User: The target is endoribonuclease YbeY from Pediococcus pentosaceus.

Target sequence: MDIQTFDHTKEENPKNLELITDILEFAGNYLHLDEETEISVTLMHNDEIHQINKEYRNVDRPTDVISFAINDADEDIIMDPEMAEEIPANIGDLMISVDKVAEQAEFLGHSYERELGFLCVHGFLHLNGYDHMEKEDQEKMFPLQKEIMNAYGLKR

Starting binder sequence: GLTLLEQAYLIMEEVGRRLAETPPSKIIEKMRRFVAFYKVFVSKLIEKGETNKEKGFKLYVFARQYRERLRRYLAR

A model of the two together, with the target as the first chain:
């Protein structure tokens, strides 16, 4: 897998950027995903993710994670056989609010690092098609997410 | 100014030019094919007058991140 990280806050601990890469490589291997999977993860503050939500998603609030998968673009164009062959199976972008990570870690009694890893895996599962909001899909996603987190083992 | 789709297209044109100046490899050739696909994909959206802001932003962010992916690859 090819995982890029971007820290728009300019304040994130470099070890946490390594954690993001490591846990997503682990998750990808755990799910037996294509080695050509390409993911970017961008860390930002509530103000930036709020503006993205407001301006482009018509949602006037911050959120903990936004995922954008290129495969969600235009079905008519993507169903072209020649074009479909050139699309990597799992390609997309995650945007994560470090403020929401800190807030949720405190509320849940988790370390910041554990919550950051949790949100990365969560967003990664969404990019891989586990983001259907029906009860059946949620029942598949949460046990799998928990299983990956337990197997990775954020000991600290 | 330019729409987000037009900006996405221009960014990937820039990436294509950088790829053309780069010695071929399996990765570079894969990136060249993807850039060609992406430019056709976005040009078809522009041609049909796509106006969805979220779709435009998604493709614009992807193009910027793909340019950075190439930059980092070349810096190795």
């Amino acid at each position: 897998m090819d995982i890029q990280t971007f820290d728009h806050t300019k304040e994130e601990n470099p070890k946490n950027l390594e954690l993001i890469t490591d846990i997503l490589e682990f998750a990808g291997n755990y799910l037996h995903l294509d080695e050509e999977t390409e993911i970017s993860v961008t860390l930002m503050h509530n103000d930036e993710i709020h503006q993205i939500n407001k301006e482009y998603r018509n949602v006037d609030r911050p959120t903990d994670v936004i995922s954008f998968a290129i495969n969600d673009a235009d079905e008519d164009i993507i169903m072209d056989p020649e074009m479909a062959e050139e699309i990597p199976a799992n390609i997309g972008d995650l945007m994560i609010s470090v403020d929401k990570v800190a807030e949720q870690a405190e509320f849940l009694g988790h370390s910041y690092e554990r919550e950051l890893g949790f949100l990365c895996v969560h967003g990664f599962l969404h990019l891989n098609g586990y983001d259907h909001m029906e009860k059946e899909d949620q029942e598949k996603m949460f046990p799998l997410q928990k299983e990956i987190m337990n197997a990775y083992g954020l000991k600290r | 100014g330019l729409t987000l789709l037009e900006q996405a297209y221009l960014i990937m044109e820039e990436v294509g030019r950088r790829l053309a100046e780069t010695p071929p490899s399996k990765i570079i050739e894969k990136m060249r094919r993807f850039v060609a696909f992406y430019k056709v994909f976005v040009s078809k959206l522009i041609e049909k007058g796509e106006t969805n802001k979220e779709k435009g932003f998604k493709l614009y962010v992807f193009a910027r991140q793909y340019r950075e992916r190439l930059r980092r690859y070349l810096a190795r």

Reply: All structures and binding outcomes here are computed predictions, not measurements.

User: What does F41->K do in the binder's second helix?

Reply: Predicted affinity rises, and this candidate becomes the running best. F41 lay against target A73, D74 and I77, whereas lysine only grazes I70 and M79. Nearby contacts shift: binder F37 reaches target M79, and binder K58 pairs with target D72, though a few others disappear. A positive side chain may suit this acidic loop better than an aromatic ring.

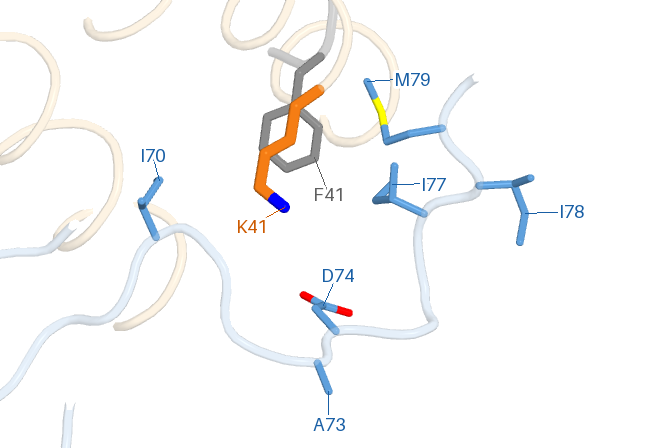
F41->K near target I70, D74, I77 and M79, with the old side chain gray, the new one orange and target residues blue. Only one of the repeated predictions is pictured each time, with dashes for its possible hydrogen bonds; the text follows the consensus of the predictions, so the two can differ.

User: And K30->Y, earlier in that helix?

Reply: Predicted affinity falls sharply. K30 rests against target E36 and forms a salt bridge with E38, which neutral tyrosine cannot do. The lost charge may matter, but the candidate cannot be placed reliably on the target, so the cause is uncertain.

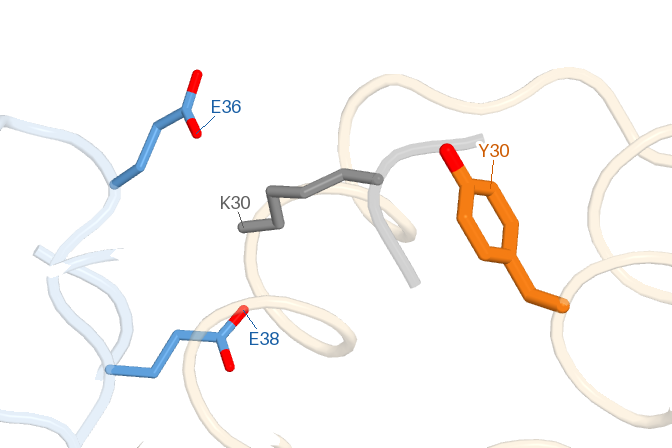
K30->Y overlaid on the earlier pose, beside target E36 and E38.

User: How does V40->I fare?

Reply: It is predicted to be harmless, with no gain, so valine stays. Valine touches target M79 and M83, while isoleucine touches only M83. The extra carbon appears to add nothing useful.

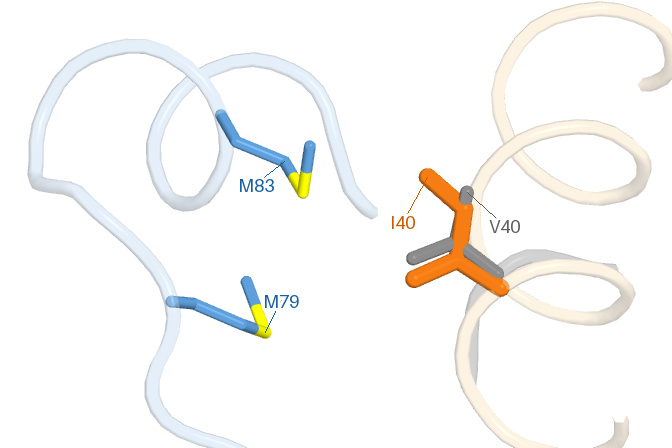
V40->I beside target M79 and M83.

User: What about K44->Q, a turn further along?

Reply: Predicted affinity holds steady, and lysine is retained. Both side chains lean on target I77 and hydrogen-bond to the I78 backbone, suggesting that this position needs a hydrogen-bond donor more than a charge.

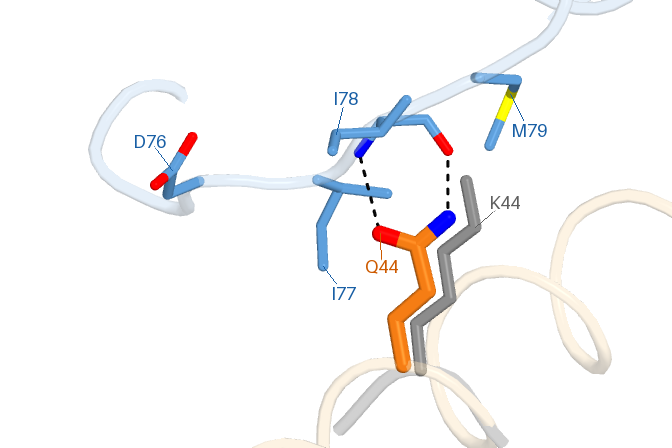
K44->Q with target I77 and I78.

User: In the third helix, what follows from F57->K?

Reply: This substitution is predicted to be very harmful. F57 sits among target I52, Y56, F68 and M95, a hydrophobic patch where burying a charge would probably be costly. That is an inference from the old contacts, since the lysine candidate has no dependable modelled placement.

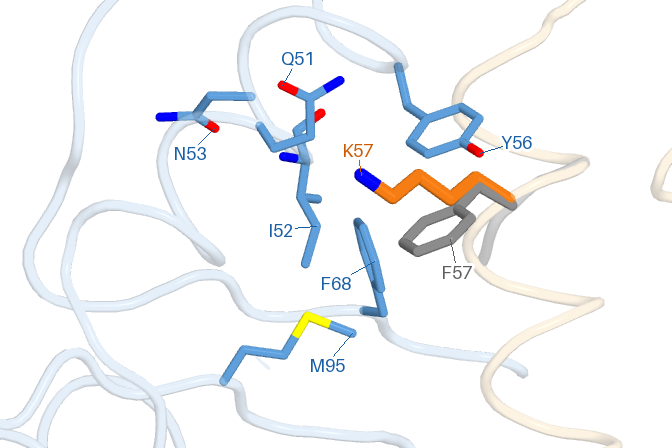
F57->K overlaid on the earlier pose, among target I52, Y56, F68 and M95.

User: Back in the second helix, what does F34->S do?

Reply: It is predicted to be helpful and joins K41 in the running best. F34 contacted target I87 and I91; serine only brushes I87 and P88. Binder Y38 and K41 both gain hydrogen bonds to target N71, although binder K30 and R33 lose salt bridges. Removing the ring may let the helix settle differently against the target.

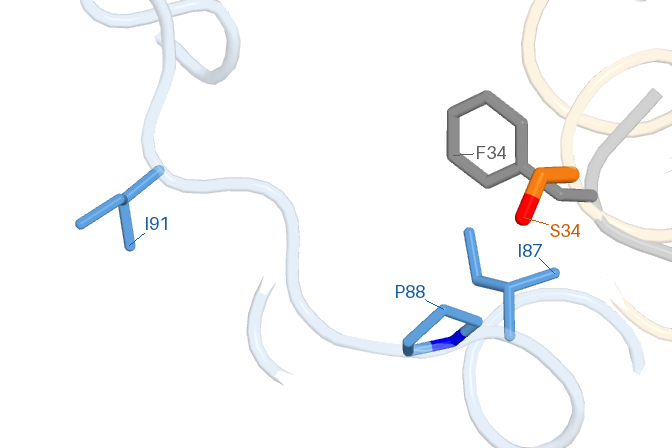
F34->S near target I87, P88 and I91.

User: And Y38->T?

Reply: Predicted affinity falls, so tyrosine stays. Y38 lies against target I70 and hydrogen-bonds to N71. Threonine makes no lasting contact, probably because it is too short, and binder K41 and K44 lose their hydrogen bonds to the same loop.

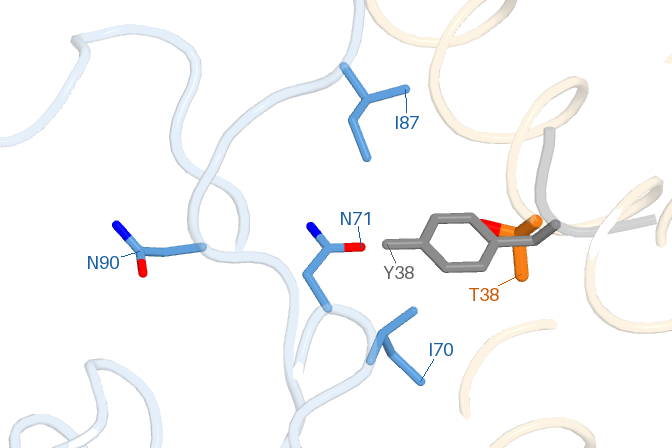
Y38->T with target I70 and N71.

User: What happens next door with F37->Y?

Reply: The substitution is predicted to be harmless, but is not carried forward. Either ring nestles against target M79, M83, A84 and I87, and the added hydroxyl finds no new partner.

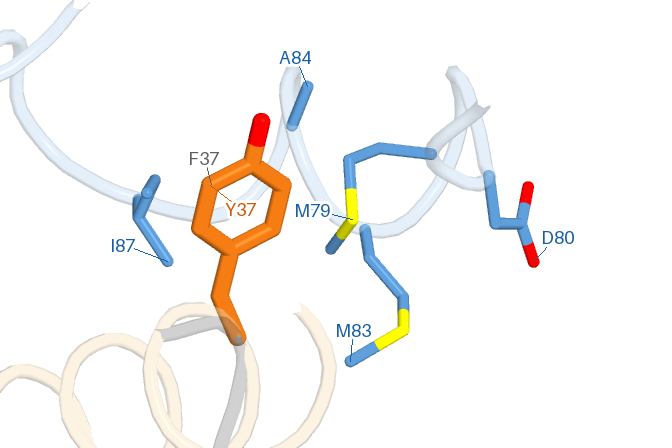
F37->Y among target M79, M83, A84 and I87.

User: How about Q65->N in the third helix?

Reply: Predicted affinity rises, and the running best now carries S34, K41 and N65. Both amides touch target F6 and hydrogen-bond to S40, but asparagine exchanges a bond to T42 for one to D93. The shorter side chain seems to fit these polar strand residues better. Binder K53 also gains a salt bridge to target E55, which may contribute.

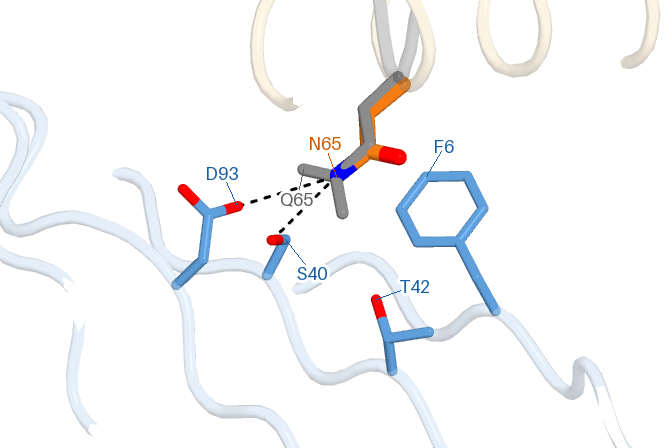
Q65->N with target F6, S40, T42 and D93.

User: What does L45->V do in the second helix?

Reply: It is predicted to be harmful. Both residues touch target I77, so the contacts do not explain the drop. Valine's shorter reach and lower preference for helices are possible reasons.

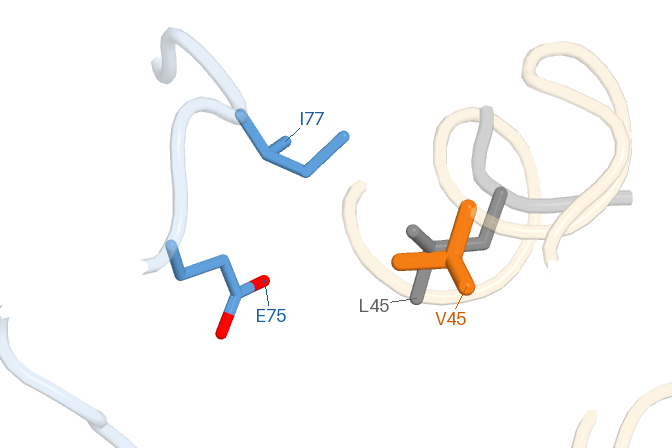
L45->V near target E75 and I77.

User: And E68->D in the third helix?

Reply: Predicted affinity is about the same, and glutamate stays. Either acid touches target F6. Binder K53 and R69 lose salt bridges to target E55 and E38, respectively, at no evident cost.

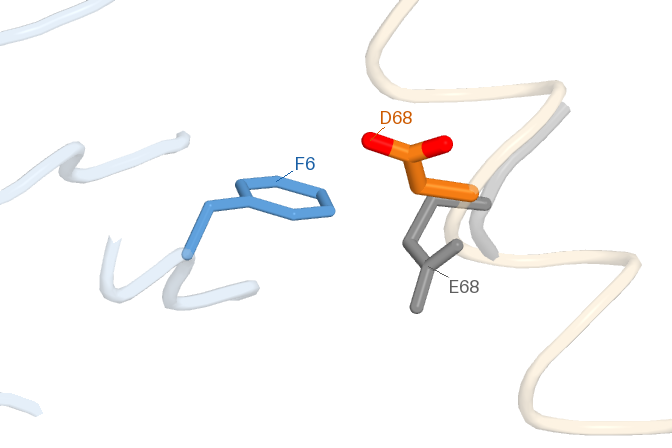
E68->D beside target F6.

User: Returning to position 65, how does N65->M fare?

Reply: Predicted affinity falls. Methionine touches target F6 and S40, and a backbone hydrogen bond forms with Q4, but its nonpolar side chain cannot replace asparagine's bonds to S40 and D93. Their loss plausibly outweighs the added packing.

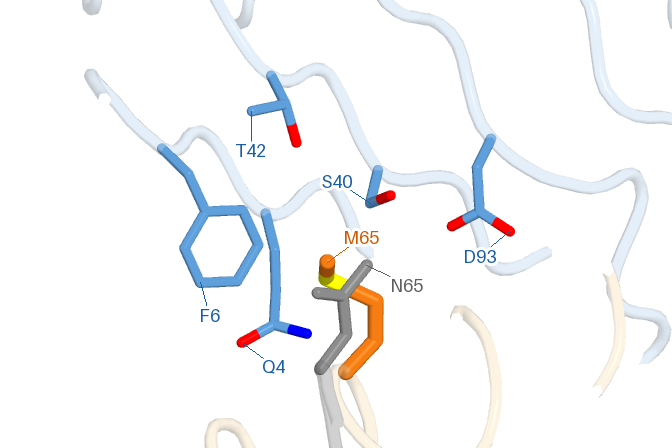
N65->M with target Q4, F6, S40 and D93.

User: What about N65->W?

Reply: This too is predicted to be harmful, leaving asparagine in place. Tryptophan spreads across target D2, Q4, E38 and S40 and bonds to the I39 backbone. However, the S40 and D93 hydrogen bonds vanish again, and binder Y38 loses its hold on target I70 and N71. A well-placed amide seems to matter more here than broad contact.

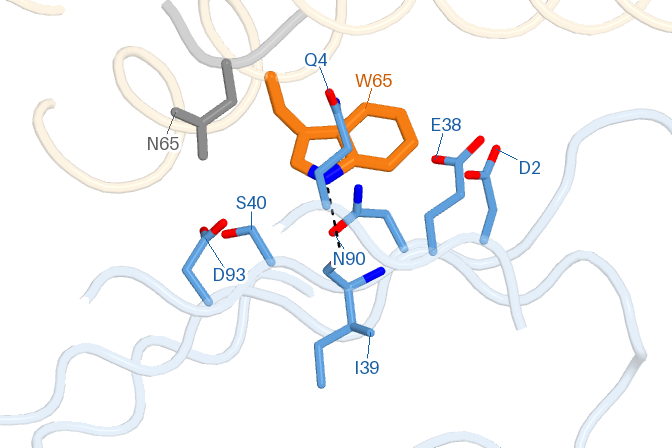
N65->W with target D2, Q4, E38, I39, S40 and D93.

User: In the second helix, what does F37->N do?

Reply: Predicted affinity falls. Asparagine keeps contact with target I87 but gives up M79, M83 and A84. Since tyrosine is tolerated, this greasy surface appears to favor a large ring over a small polar group.

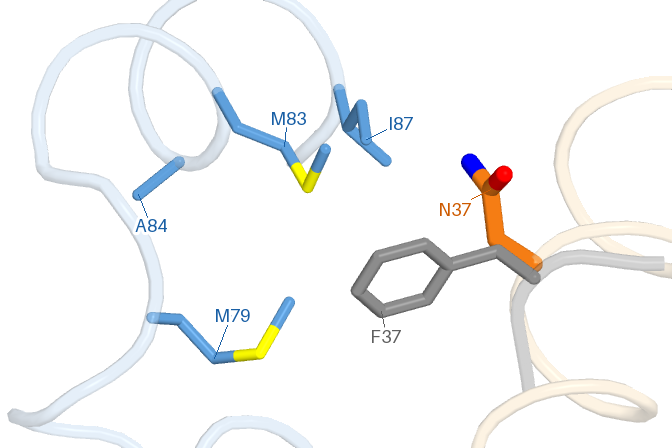
F37->N among target M79, M83, A84 and I87.

User: And K48->D, near that helix's end?

Reply: The charge reversal is predicted to be harmful. K48 forms a salt bridge with target D76 and rests on I77, while aspartate keeps no stable contact. The acidic loop probably repels it.

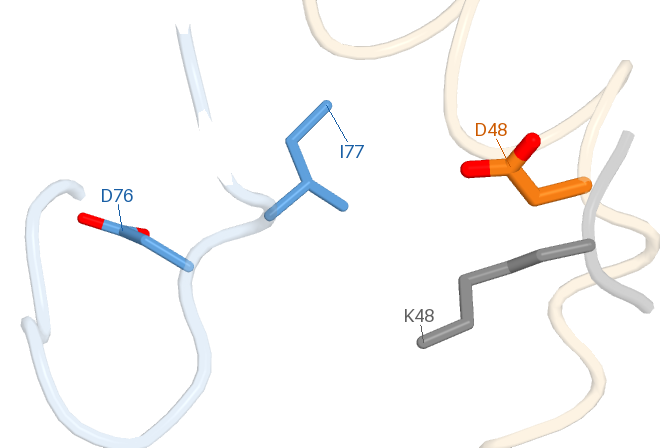
K48->D beside target D76 and I77.

User: How does R72->K fare in the third helix?

Reply: It is predicted to be harmless, and the running best keeps arginine. Lysine preserves the hydrogen bond to the backbone of target T5 but no longer touches F6, suggesting that this bit of packing is dispensable.

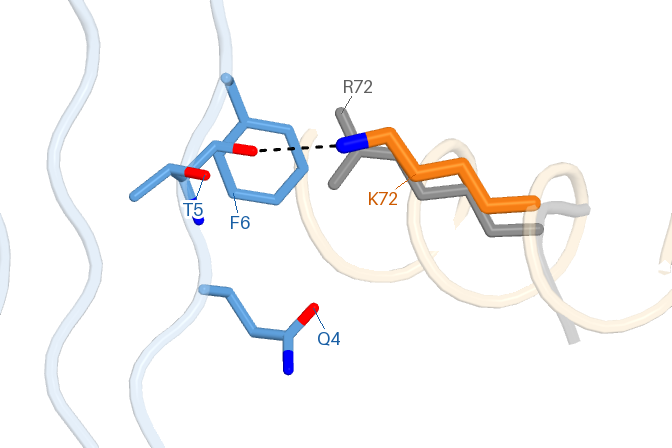
R72->K with target Q4, T5 and F6.

User: What about T22->V, in a binder loop?

Reply: Predicted affinity is essentially unchanged, so threonine stays. Neither residue makes sustained contact with the target, which fits the lack of effect.

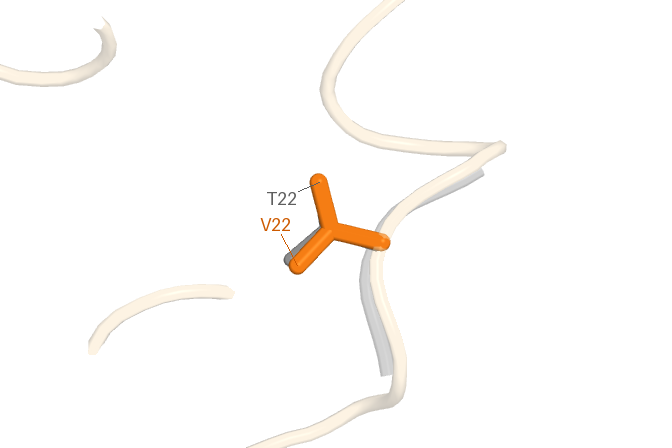
T22->V, with no target residue close enough to draw.

User: Which candidate is best overall?

Reply: The one combining F41->K, F34->S and Q65->N. Its predicted affinity is far above the starting binder's, and its interface is modelled with confidence.

Its sequence: GLTLLEQAYLIMEEVGRRLAETPPSKIIEKMRRSVAFYKVKVSKLIEKGETNKEKGFKLYVFARNYRERLRRYLAR

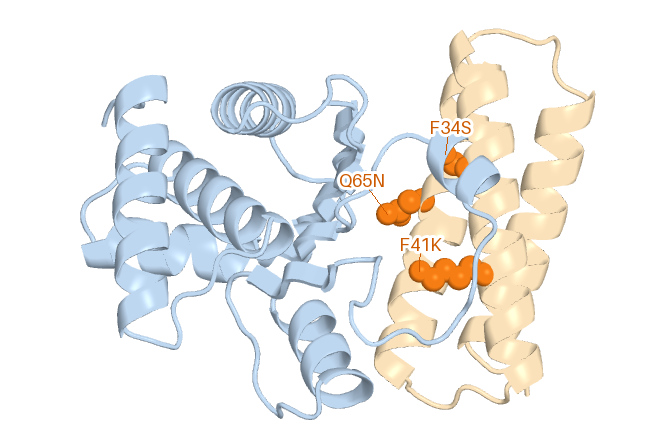
The whole final complex, with the target pale blue, the binder pale orange and the side chains of binder S34, K41 and N65 as orange spheres.

User: What does this target want from a binder?

Reply: The predictions favor aromatic anchors on both contacting helices: binder F57 against target I52, Y56, F68 and M95; phenylalanine or tyrosine at binder 37 against target M79, M83, A84 and I87; and binder Y38 reaching target I70 and N71. Leucine is preferred to valine at binder 45, beside target I77.

Near the target's acidic residues they favor lysine. In the final model, binder K41 pairs with target E75, binder K48 pairs with target D76, and binder K30 lies against target E36. Small polar side chains suit two other binder sites: serine at 34, and asparagine at 65, where it bonds to target S40 and D93. Binder positions 22, 40, 44, 68 and 72 accept the mild substitutions tried, without predicted gain.

The predictions argue most strongly against lysine at binder 57 and tyrosine at 30. They also disfavor shrinking the rings at 37 and 38, an acid at 48, bulky hydrophobic residues at 65, and phenylalanine at 34 or 41.